The starting design is a 123-residue nanobody set against a mostly helical face of its target, an HTH MarR-type domain-containing protein.

Target sequence: MTQPGIDVTRSVGLALKRTVATLRSVMDDVLRPLDLSVSQYACLEQLSQRPGLSAAALARHTFVTRQSAHTLLQGLEERGLLERSPAPPSGRALPLQLTPAGADLLRSASSAVAAVEAQMVSAVDAGRIDQLLADLDAFASALDQSVASGAGAQEELPQ

Starting design: EVQLVESGGGLVQPGGSLRLSCAASGFTLSDYWNSWVRQAPGKGLEWIGVILSKRFTYYNPSLKSLVTISRDNSKNTLYLQMNSLRAEDTATYYCARHGPGFGSYYIGGLDIWGQGTTVTVSS

Modelled complex:
């Protein structure tokens, strides 16, 4: 090793940090004309895709605290993008569904997000994308080793 | 009154370059996604690309190397730079604003259209 610590020109961790920061910045920019944050978009998408989603699962899938998820959902309801379900499922499922306006806005937001994704992945050969995804999964799994050593338990997001 | 007005069209020789302008009035361009679309004589509409933010434009893959979309927010004006023009680039060029809440079709989401400016590429 020619340098103590991390060689910043070859650090996977720093490269990931730069990539995520850039992606989030671009996502915020493209969603701004819709008056949506990345987190609000993520909430709408998860509720649309996952019937019966609990508040805890929503927070985990959108990488926010449960309190932040509650605040996001309240704001979306106040905007008329979400409404209370007429007959919500039993158990811990959220009693919320998208309104027609919420579904329309989500379709617009999803098209912008898809354009950002397409631009990002166009930087590499399409044949390499599956391996890239597998490698990213492997990185996450390696870092979770001590938490998952006891039987592959699924960990909830921190508060 | 909400309006888009294109300008800068005309006759250009093959291999030439041209910059089209689109002046917006009655609304602020940076509050919306904005697109360029063209229609060759006797053909359907062809989406050229969209500016989604000052830092992000997305193009029809078949046209990506030939065009650049930009926006000057201080002049509330959208631009289309076209290079290495060919006879098949002869068309009426439109700028358009995306309405919020429309779906995944860029042409289908365009709520305000200009009248168009004609570009003819001919020797």
């Amino acid at each position: 090793m020619t340098q103590p610590g991390i060689d910043v020109t070859r650090s996977v961790g720093l490269a990931l940090k730069r990539t995520v920061a850039t992606l989030r910045s671009v996502m915020d920019d493209v969603l701004r004309p819709l008056d949506l944050s990345v987190s609000q978009y993520a909430c709408l998408e998860q509720l649309s895709q996952r019937p019966g989603l609990s508040a805890a699962a929503l927070a985990r899938h959108t990488f926010v605290t449960r309190q932040s998820a509650h605040t996001l959902l309240q704001g979306l309801e106040e905007r008329g993008l979400l409404e209370r379900s007429p007959a919500p499922p039993s158990g811990r499922a959220l009693p919320l569904q998208l309104t027609p306006a919420g579904a329309d806005l989500l379709r617009s937001a999803s098209s912008a997000v898809a354009a950002v994704e397409a631009q990002m992945v166009s930087a590499v050969d399409a044949g390499r994308i599956d391996q890239l995804l597998a490698d990213l999964d492997a990185f996450a799994s390696a870092l979770d080793q001590s938490v998952a050593s006891g039987a592959g338990a699924q960990e909830e997001l921190p508060q | 009154e909400v309006q888009l007005v294109e300008s800068g069209g005309g006759l250009v020789q093959p291999g030439g370059s041209l910059r089209l302008s689109c002046a917006a009035s009655g609304f602020t361009l940076s509050d919306y996604w904005n697109s360029w679309v063209r229609q060759a004589p006797g053909k359907g509409l062809e989406w050229i690309g969209v500016i989604l933010s000052k830092r992000f434009t997305y193009y029809n893959p078949s046209l990506k190397s030939l065009v650049t979309i930009s926006r000057d927010n201080s002049k509330n004006t959208l631009y289309l730079q076209m290079n290495s023009l060919r006879a098949e680039d002869t068309a009426t060029y439109y700028c358009a604003r995306h309405g919020p809440g429309f779906g995944s079709y860029y042409i289908g989401g365009l709520d305000i259209w200009g009248q168009g400016t004609t570009v003819t590429v001919s020797s």

Residues are numbered sequentially along each chain, not by an antibody scheme. All structures and changes in binding described here are predictions, not measurements.

In the binder's CDR1, W33 lies against target P33, L34, S108 and A112 and hydrogen-bonds to the backbone of V30. In CDR2, L52, F56 and Y58 cover a largely nonpolar patch around target V30 and A115, while R55 forms hydrogen bonds with target S25 and a salt bridge with D29. CDR3 reaches target S108 through the backbone of F102.

## Candidate 1: D31K and S53D

Binder D31 grazes target P33, and binder S53 rests against target D29. If the starting design acquires D31K and S53D, which way would binding move?

Sharply downward, most likely. No reliable bound arrangement emerges. The new aspartate may repel target D29, though this pairing cannot separate the two substitutions.

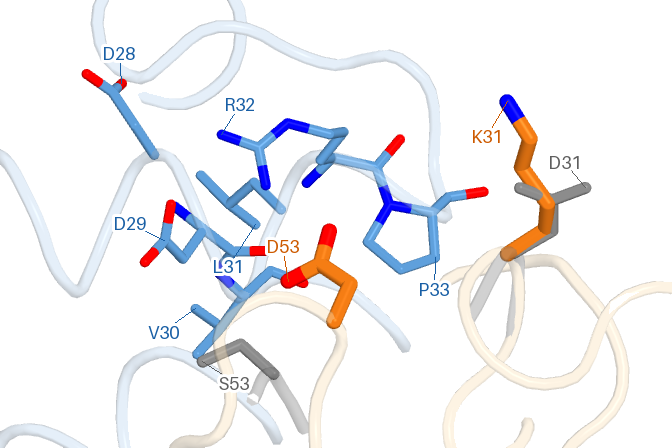
S53D and D31K are laid onto the earlier pose, with old side chains gray, new ones orange, and target residues D28 through P33 blue. Throughout, dashed lines are the polar contacts of just the one model drawn; the text follows the consensus of the predictions, so the two can differ.

## Candidate 2: S53D

Here only binder S53, beside target D29, changes. Does the S53D candidate retain, exceed or fall short of the starting design's binding?

It is predicted to fall far short, again without a dependable pose. S53D alone is enough for the loss, probably because it puts a larger, negatively charged side chain against another carboxylate.

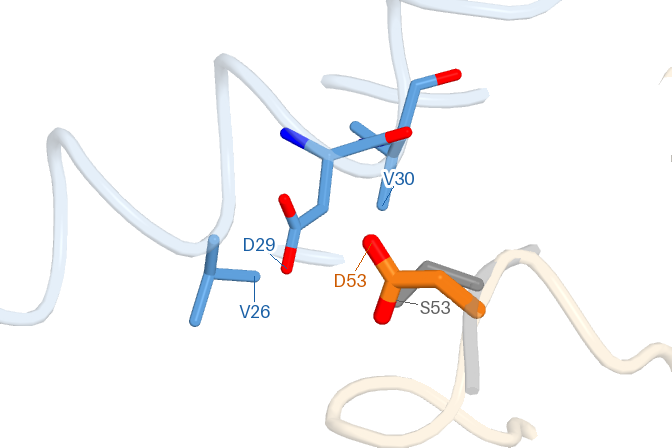
S53D is overlaid on the earlier pose beside target V26, D29 and V30.

## Candidate 3: Y32W and F102G

Binder Y32 brushes target P33, and the backbone of binder F102 bonds to target S108. After Y32W and F102G, is binding up, down or flat?

Up, by prediction, and both substitutions carry forward. W32 still only brushes the proline, and G102 has no persistent contact, so the contacts do not explain the gain.

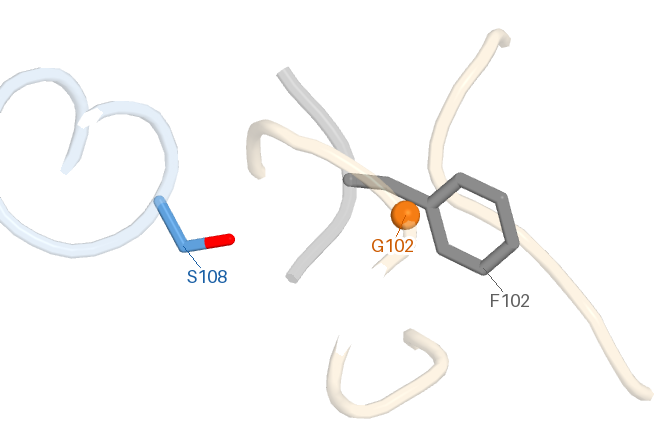
F102G is shown with target S108.

## Candidate 4: L52P and S53D

Binder L52 sits against target V30 and A112, and binder S53 against target D29 and V30. How do L52P and S53D look for binding?

Very poor: predicted binding drops far below that of the best design so far, with no convincing placement. Proline might distort CDR2, but S53D could account for the loss alone.

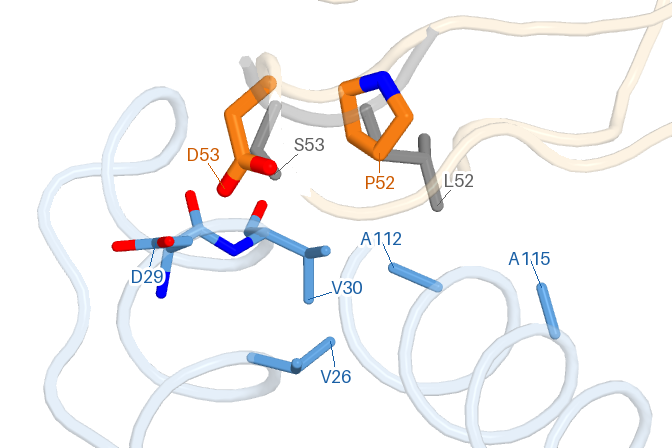
L52P and S53D are superimposed on the earlier pose near target D29, V30 and A112.

## Candidate 5: F56S

Binder F56 nestles among target V26, V30, A115, V116 and Q119. Is the F56S candidate predicted to bind more strongly than the best design so far?

No, it is predicted to bind far more weakly, and its position on the target is uncertain. Small, polar serine presumably cannot cover this hydrophobic patch.

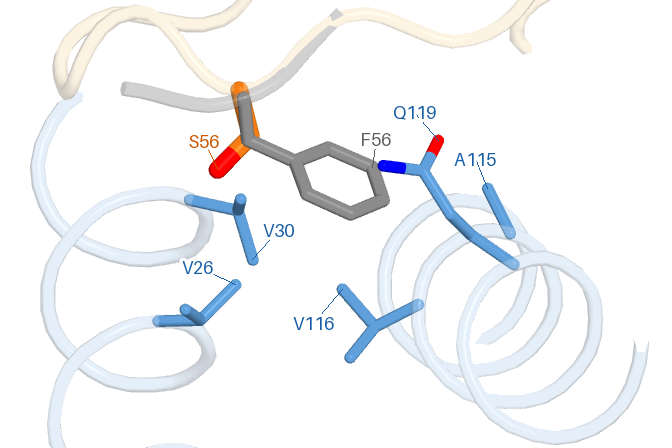
F56S is laid onto the earlier pose among target V26, V30, A115, V116 and Q119.

## Candidate 6: G101Y

Binder G101, in CDR3, only skims target D104. Does G101Y help, hurt or make no difference?

It helps predicted binding and is kept. The tyrosine lies against target A101, D104 and L105, and binder P100 gains a backbone hydrogen bond to target S108. The ring likely buries surface that glycine cannot reach.

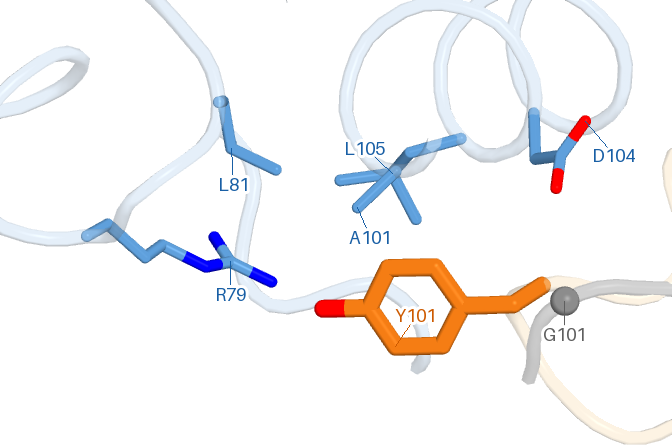
G101Y is shown with target R79, L81, A101, D104 and L105.

## Candidate 7: Y105F

Binder Y105, also in CDR3, leans on target S111 and A115. If the best design so far acquires Y105F, where would binding go?

Upward, most likely, so F105 stays. It keeps both contacts and adds target A112. Losing the hydroxyl may let the ring settle more closely on these alanines.

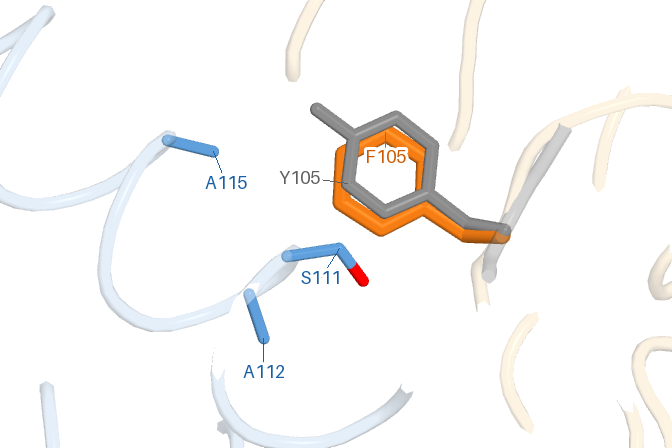
Y105F is shown against target S111, A112 and A115.

## Candidate 8: F56Q

Binder F56 still spans target V26, V30, A115, V116 and Q119. Does F56Q retain, exceed or fall short of the binding of the best design so far?

It falls far short in the prediction, with no trustworthy pose. Glutamine has more reach than serine, but its polar amide seems a poor partner for valines.

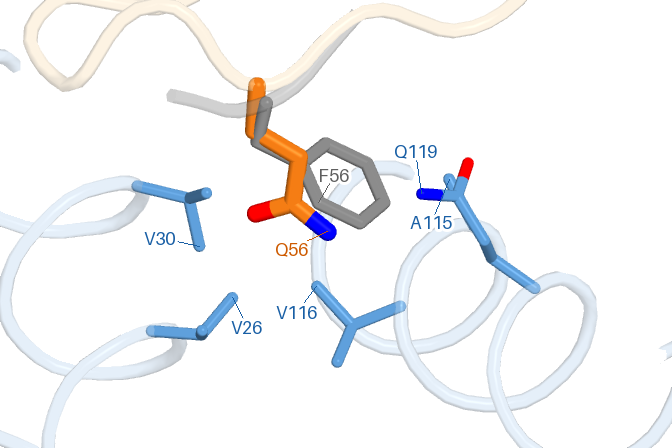
F56Q is overlaid on the earlier pose near target V26, V30 and V116.

## Candidate 9: F56T and S104E

Binder F56 covers the valine-rich patch, while the backbone of binder S104, in CDR3, bonds to target S108. Up, down or flat: where is binding after F56T and S104E?

Far down, as computed, and no clear binding mode is found. Given the other replacements of F56, losing the ring is the likely cause. The glutamate's share is unknown.

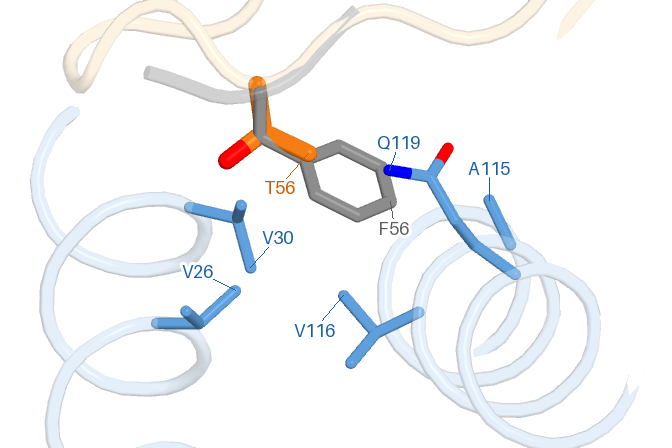
F56T is placed on the earlier pose beside target V26, V30, A115 and V116.

## Candidate 10: Y58S and S104T

Binder Y58 rests on target A115, and binder S104 has its backbone bond to target S108. How do Y58S and S104T look for binding?

Poor: modelled binding deteriorates. S58 scarcely reaches target A115, and T104 loses the bond, merely brushing target S108 and S111. Reduced aromatic cover may matter, but neither substitution is tested alone.

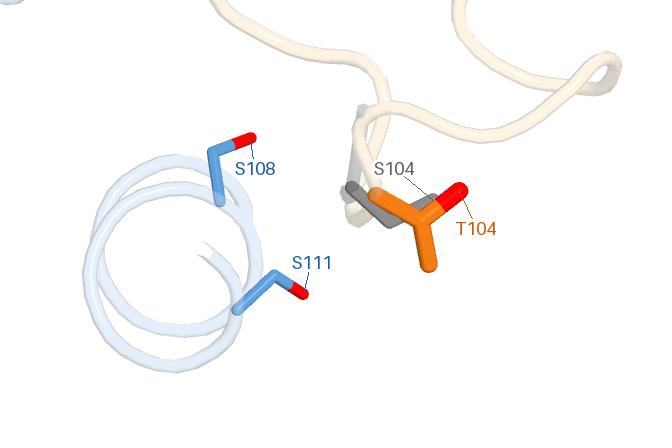
S104T is shown with target S108 and S111.

## Candidate 11: H98T and G99S

Early in the binder's CDR3, H98 grazes target S108 and G99 makes no lasting contact. Is a candidate with H98T and G99S predicted to bind more strongly?

Yes, it is, and both substitutions join the best design so far. Now S99 rather than T98 grazes target S108, and binder P100 gains contact with target L34. The pair may act indirectly, by reshaping the loop.

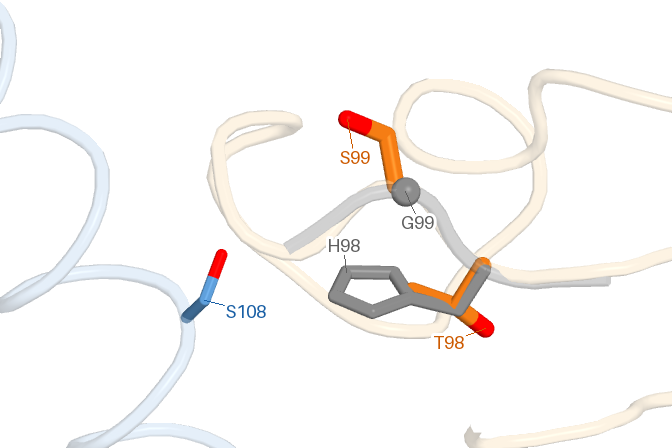
H98T and G99S are shown near target S108.

## Candidate 12: Y101G

Binder Y101 covers target A101, D104 and L105. Is the reversal Y101G helpful, harmful or neutral?

Harmful to predicted binding. Glycine only skims target D104 and S108, and binder S104 loses its backbone bond. This supports the inference that the ring provides useful packing.

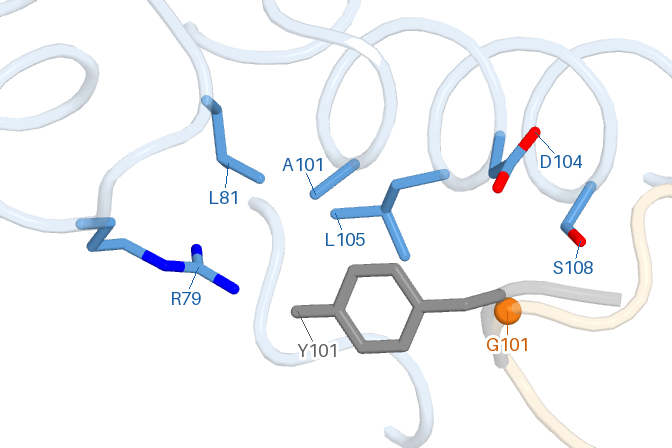
Y101G is shown with target A101, D104, L105 and S108.

## Candidate 13: Y101V and G103Q

Binder Y101 occupies that same patch, and the backbone of binder G103 bonds to target S108. Were the best design so far to acquire Y101V and G103Q, which way would binding move?

Downward, most likely. Valine makes only glancing contacts, while Q103 keeps the backbone bond. Binder G102 replaces S104 as a partner of target S108, and binder Y58 gains target A118, but binder F105 leaves target A112 and A115. Reduced packing by CDR3 is a plausible cause, and either substitution could contribute.

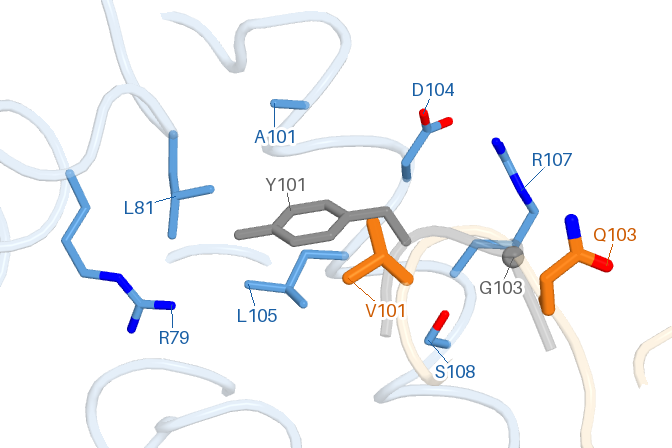
Y101V and G103Q are shown near target A101, D104, L105 and S108.

## Candidate 14: W33M and S104T

Binder W33 bonds to the backbone of target V30 and contacts target P33, L34, S108 and A112, while binder S104 bonds to target S108. With W33M and S104T, does binding match, exceed or fall short of the best design so far?

It is expected to fall far short. Methionine keeps only target P33 and L34, and both hydrogen bonds disappear. Candidate 10 shares S104T and loses less, which suggests that the missing indole matters.

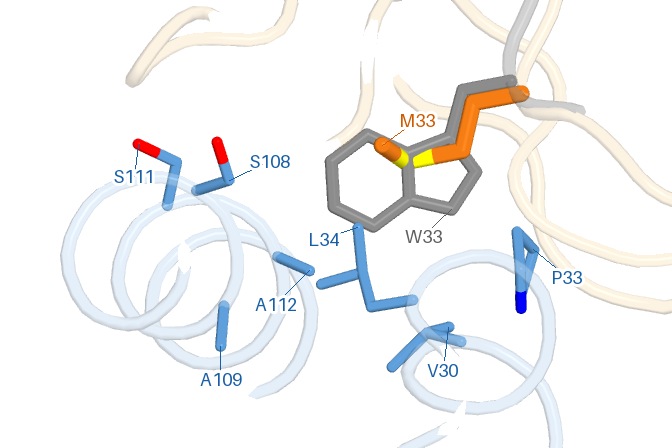
W33M is shown among target V30, P33, L34, S108 and A112.

## Candidate 15: Y106E

Binder Y106, in CDR3, has no regular contact with the target. Is binding up, down or flat after Y106E?

About flat, by prediction, and the substitution is not kept. Glutamate makes no regular contact either. Binder S104 loses its bond to target S108, suggesting that this one bond is dispensable.

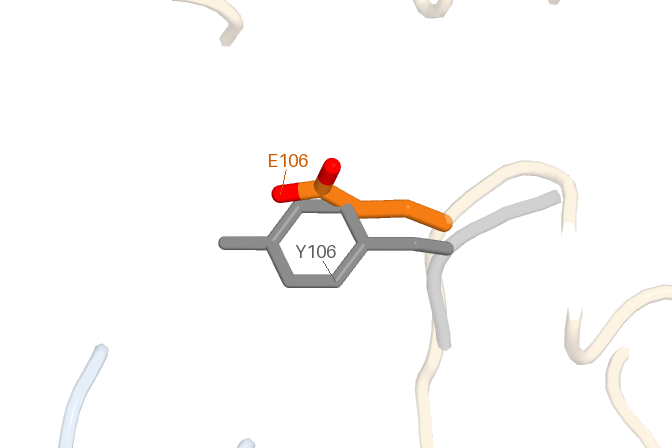
Y106E is shown with no target residue near enough to draw.

## Candidate 16: P100K and G102T

Binder P100 meets target L34 and bonds through its backbone to target S108, which binder G102 lightly touches. How do P100K and G102T look for binding?

Poor, with computed binding weaker. Lysine keeps proline's contacts and adds packing and a hydrogen bond at target P33, while T102 remains peripheral. However, binder S104 loses its bond and binder F105 loses target A112. Proline and glycine may support a loop shape worth more than the added contacts.

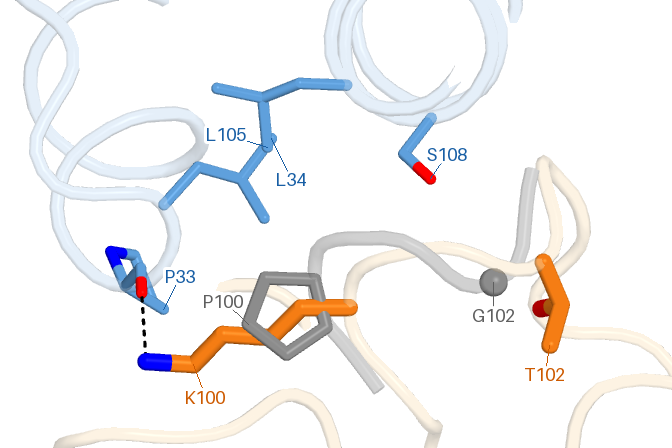
P100K and G102T are shown with target P33, L34, L105 and S108.

## Candidate 17: F56V and F105H

Binder F56 fills the valine-rich patch, and binder F105 covers target S111, A112 and A115. Are F56V and F105H predicted to strengthen binding?

No, they are predicted to weaken it greatly. Valine misses target V26 and Q119, and histidine makes no stable contact. Binder G103 and S104 lose their bonds, and binder Y101 loses target A101. New contacts from binder R55 and I107 apparently cannot compensate for removing two hydrophobic rings.

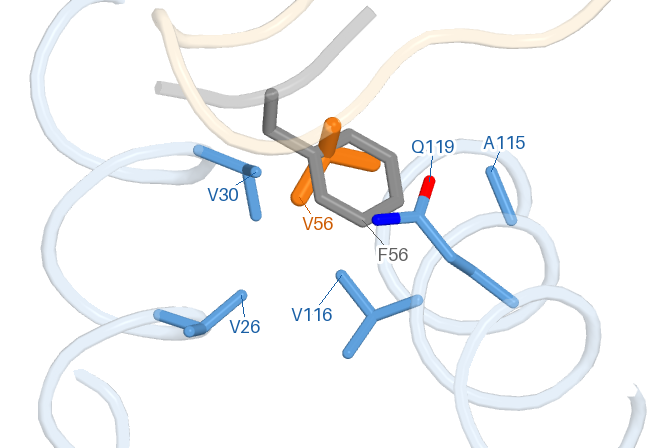
F56V is shown with target V26, V30, A115, V116 and Q119.

## Candidate 18: S53L and T57L

Binder S53 abuts target D29 and V30, and binder T57 just reaches target Q119. Do S53L and T57L help, hurt or leave binding alone?

They hurt predicted binding badly, leaving no credible pose. Leucine is uncharged, so crowding at position 53 could explain both this loss and that with aspartate, although T57L may contribute.

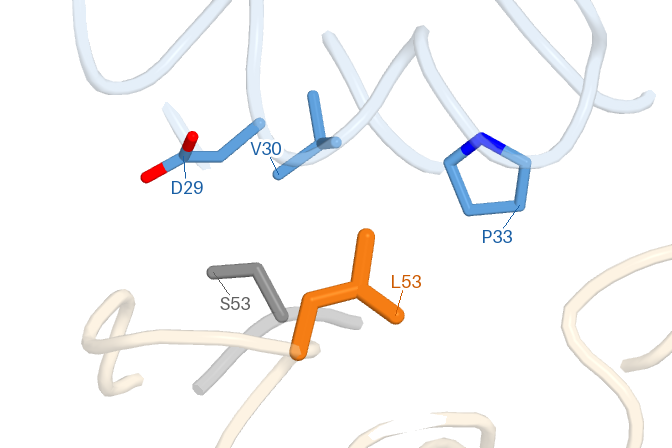
S53L is laid onto the earlier pose beside target D29, V30 and P33.

## The best design overall

Candidate 11 ranks highest, carrying Y32W, H98T, G99S, G101Y, F102G and Y105F. Its predicted binding is far better than the starting design's, and its interface is modelled with confidence.

Final sequence: EVQLVESGGGLVQPGGSLRLSCAASGFTLSDWWNSWVRQAPGKGLEWIGVILSKRFTYYNPSLKSLVTISRDNSKNTLYLQMNSLRAEDTATYYCARTSPYGGSFYIGGLDIWGQGTTVTVSS

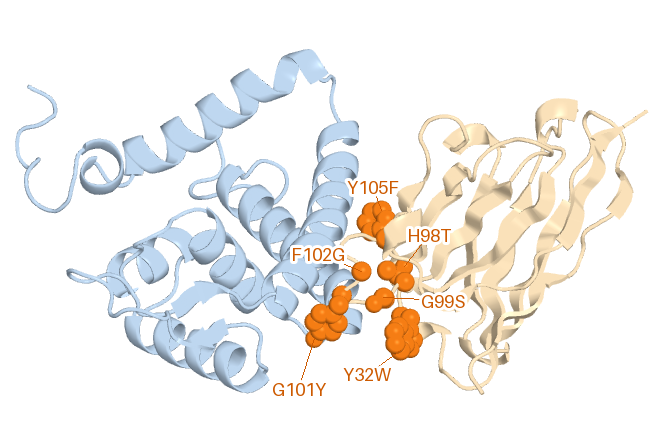
The whole final complex shows the target in pale blue and the binder in pale orange, with side chains that differ from the start as orange spheres.

## What this target wants

The predictions favor aromatic side chains spread over the target's helices. On the binder, that means tryptophan at 33 for packing and a hydrogen bond, phenylalanine at 56 for the valine-rich patch, tyrosine at 101 against target A101, D104 and L105, and phenylalanine at 105 over target A112 and A115.

Around these, the favored binder keeps a small serine at 53, nonpolar cover from L52 and Y58, and the R55 salt bridge, though R55 is never varied. Its CDR3, with P100 and glycines at 102 and 103, offers backbone hydrogen bonds to target S108.

The predictions disfavor negative charge, and probably bulk, beside target D29, as well as smaller or more polar replacements for the contacting rings. Extra CDR3 contacts appear to be a poor trade when they disturb the packing already there.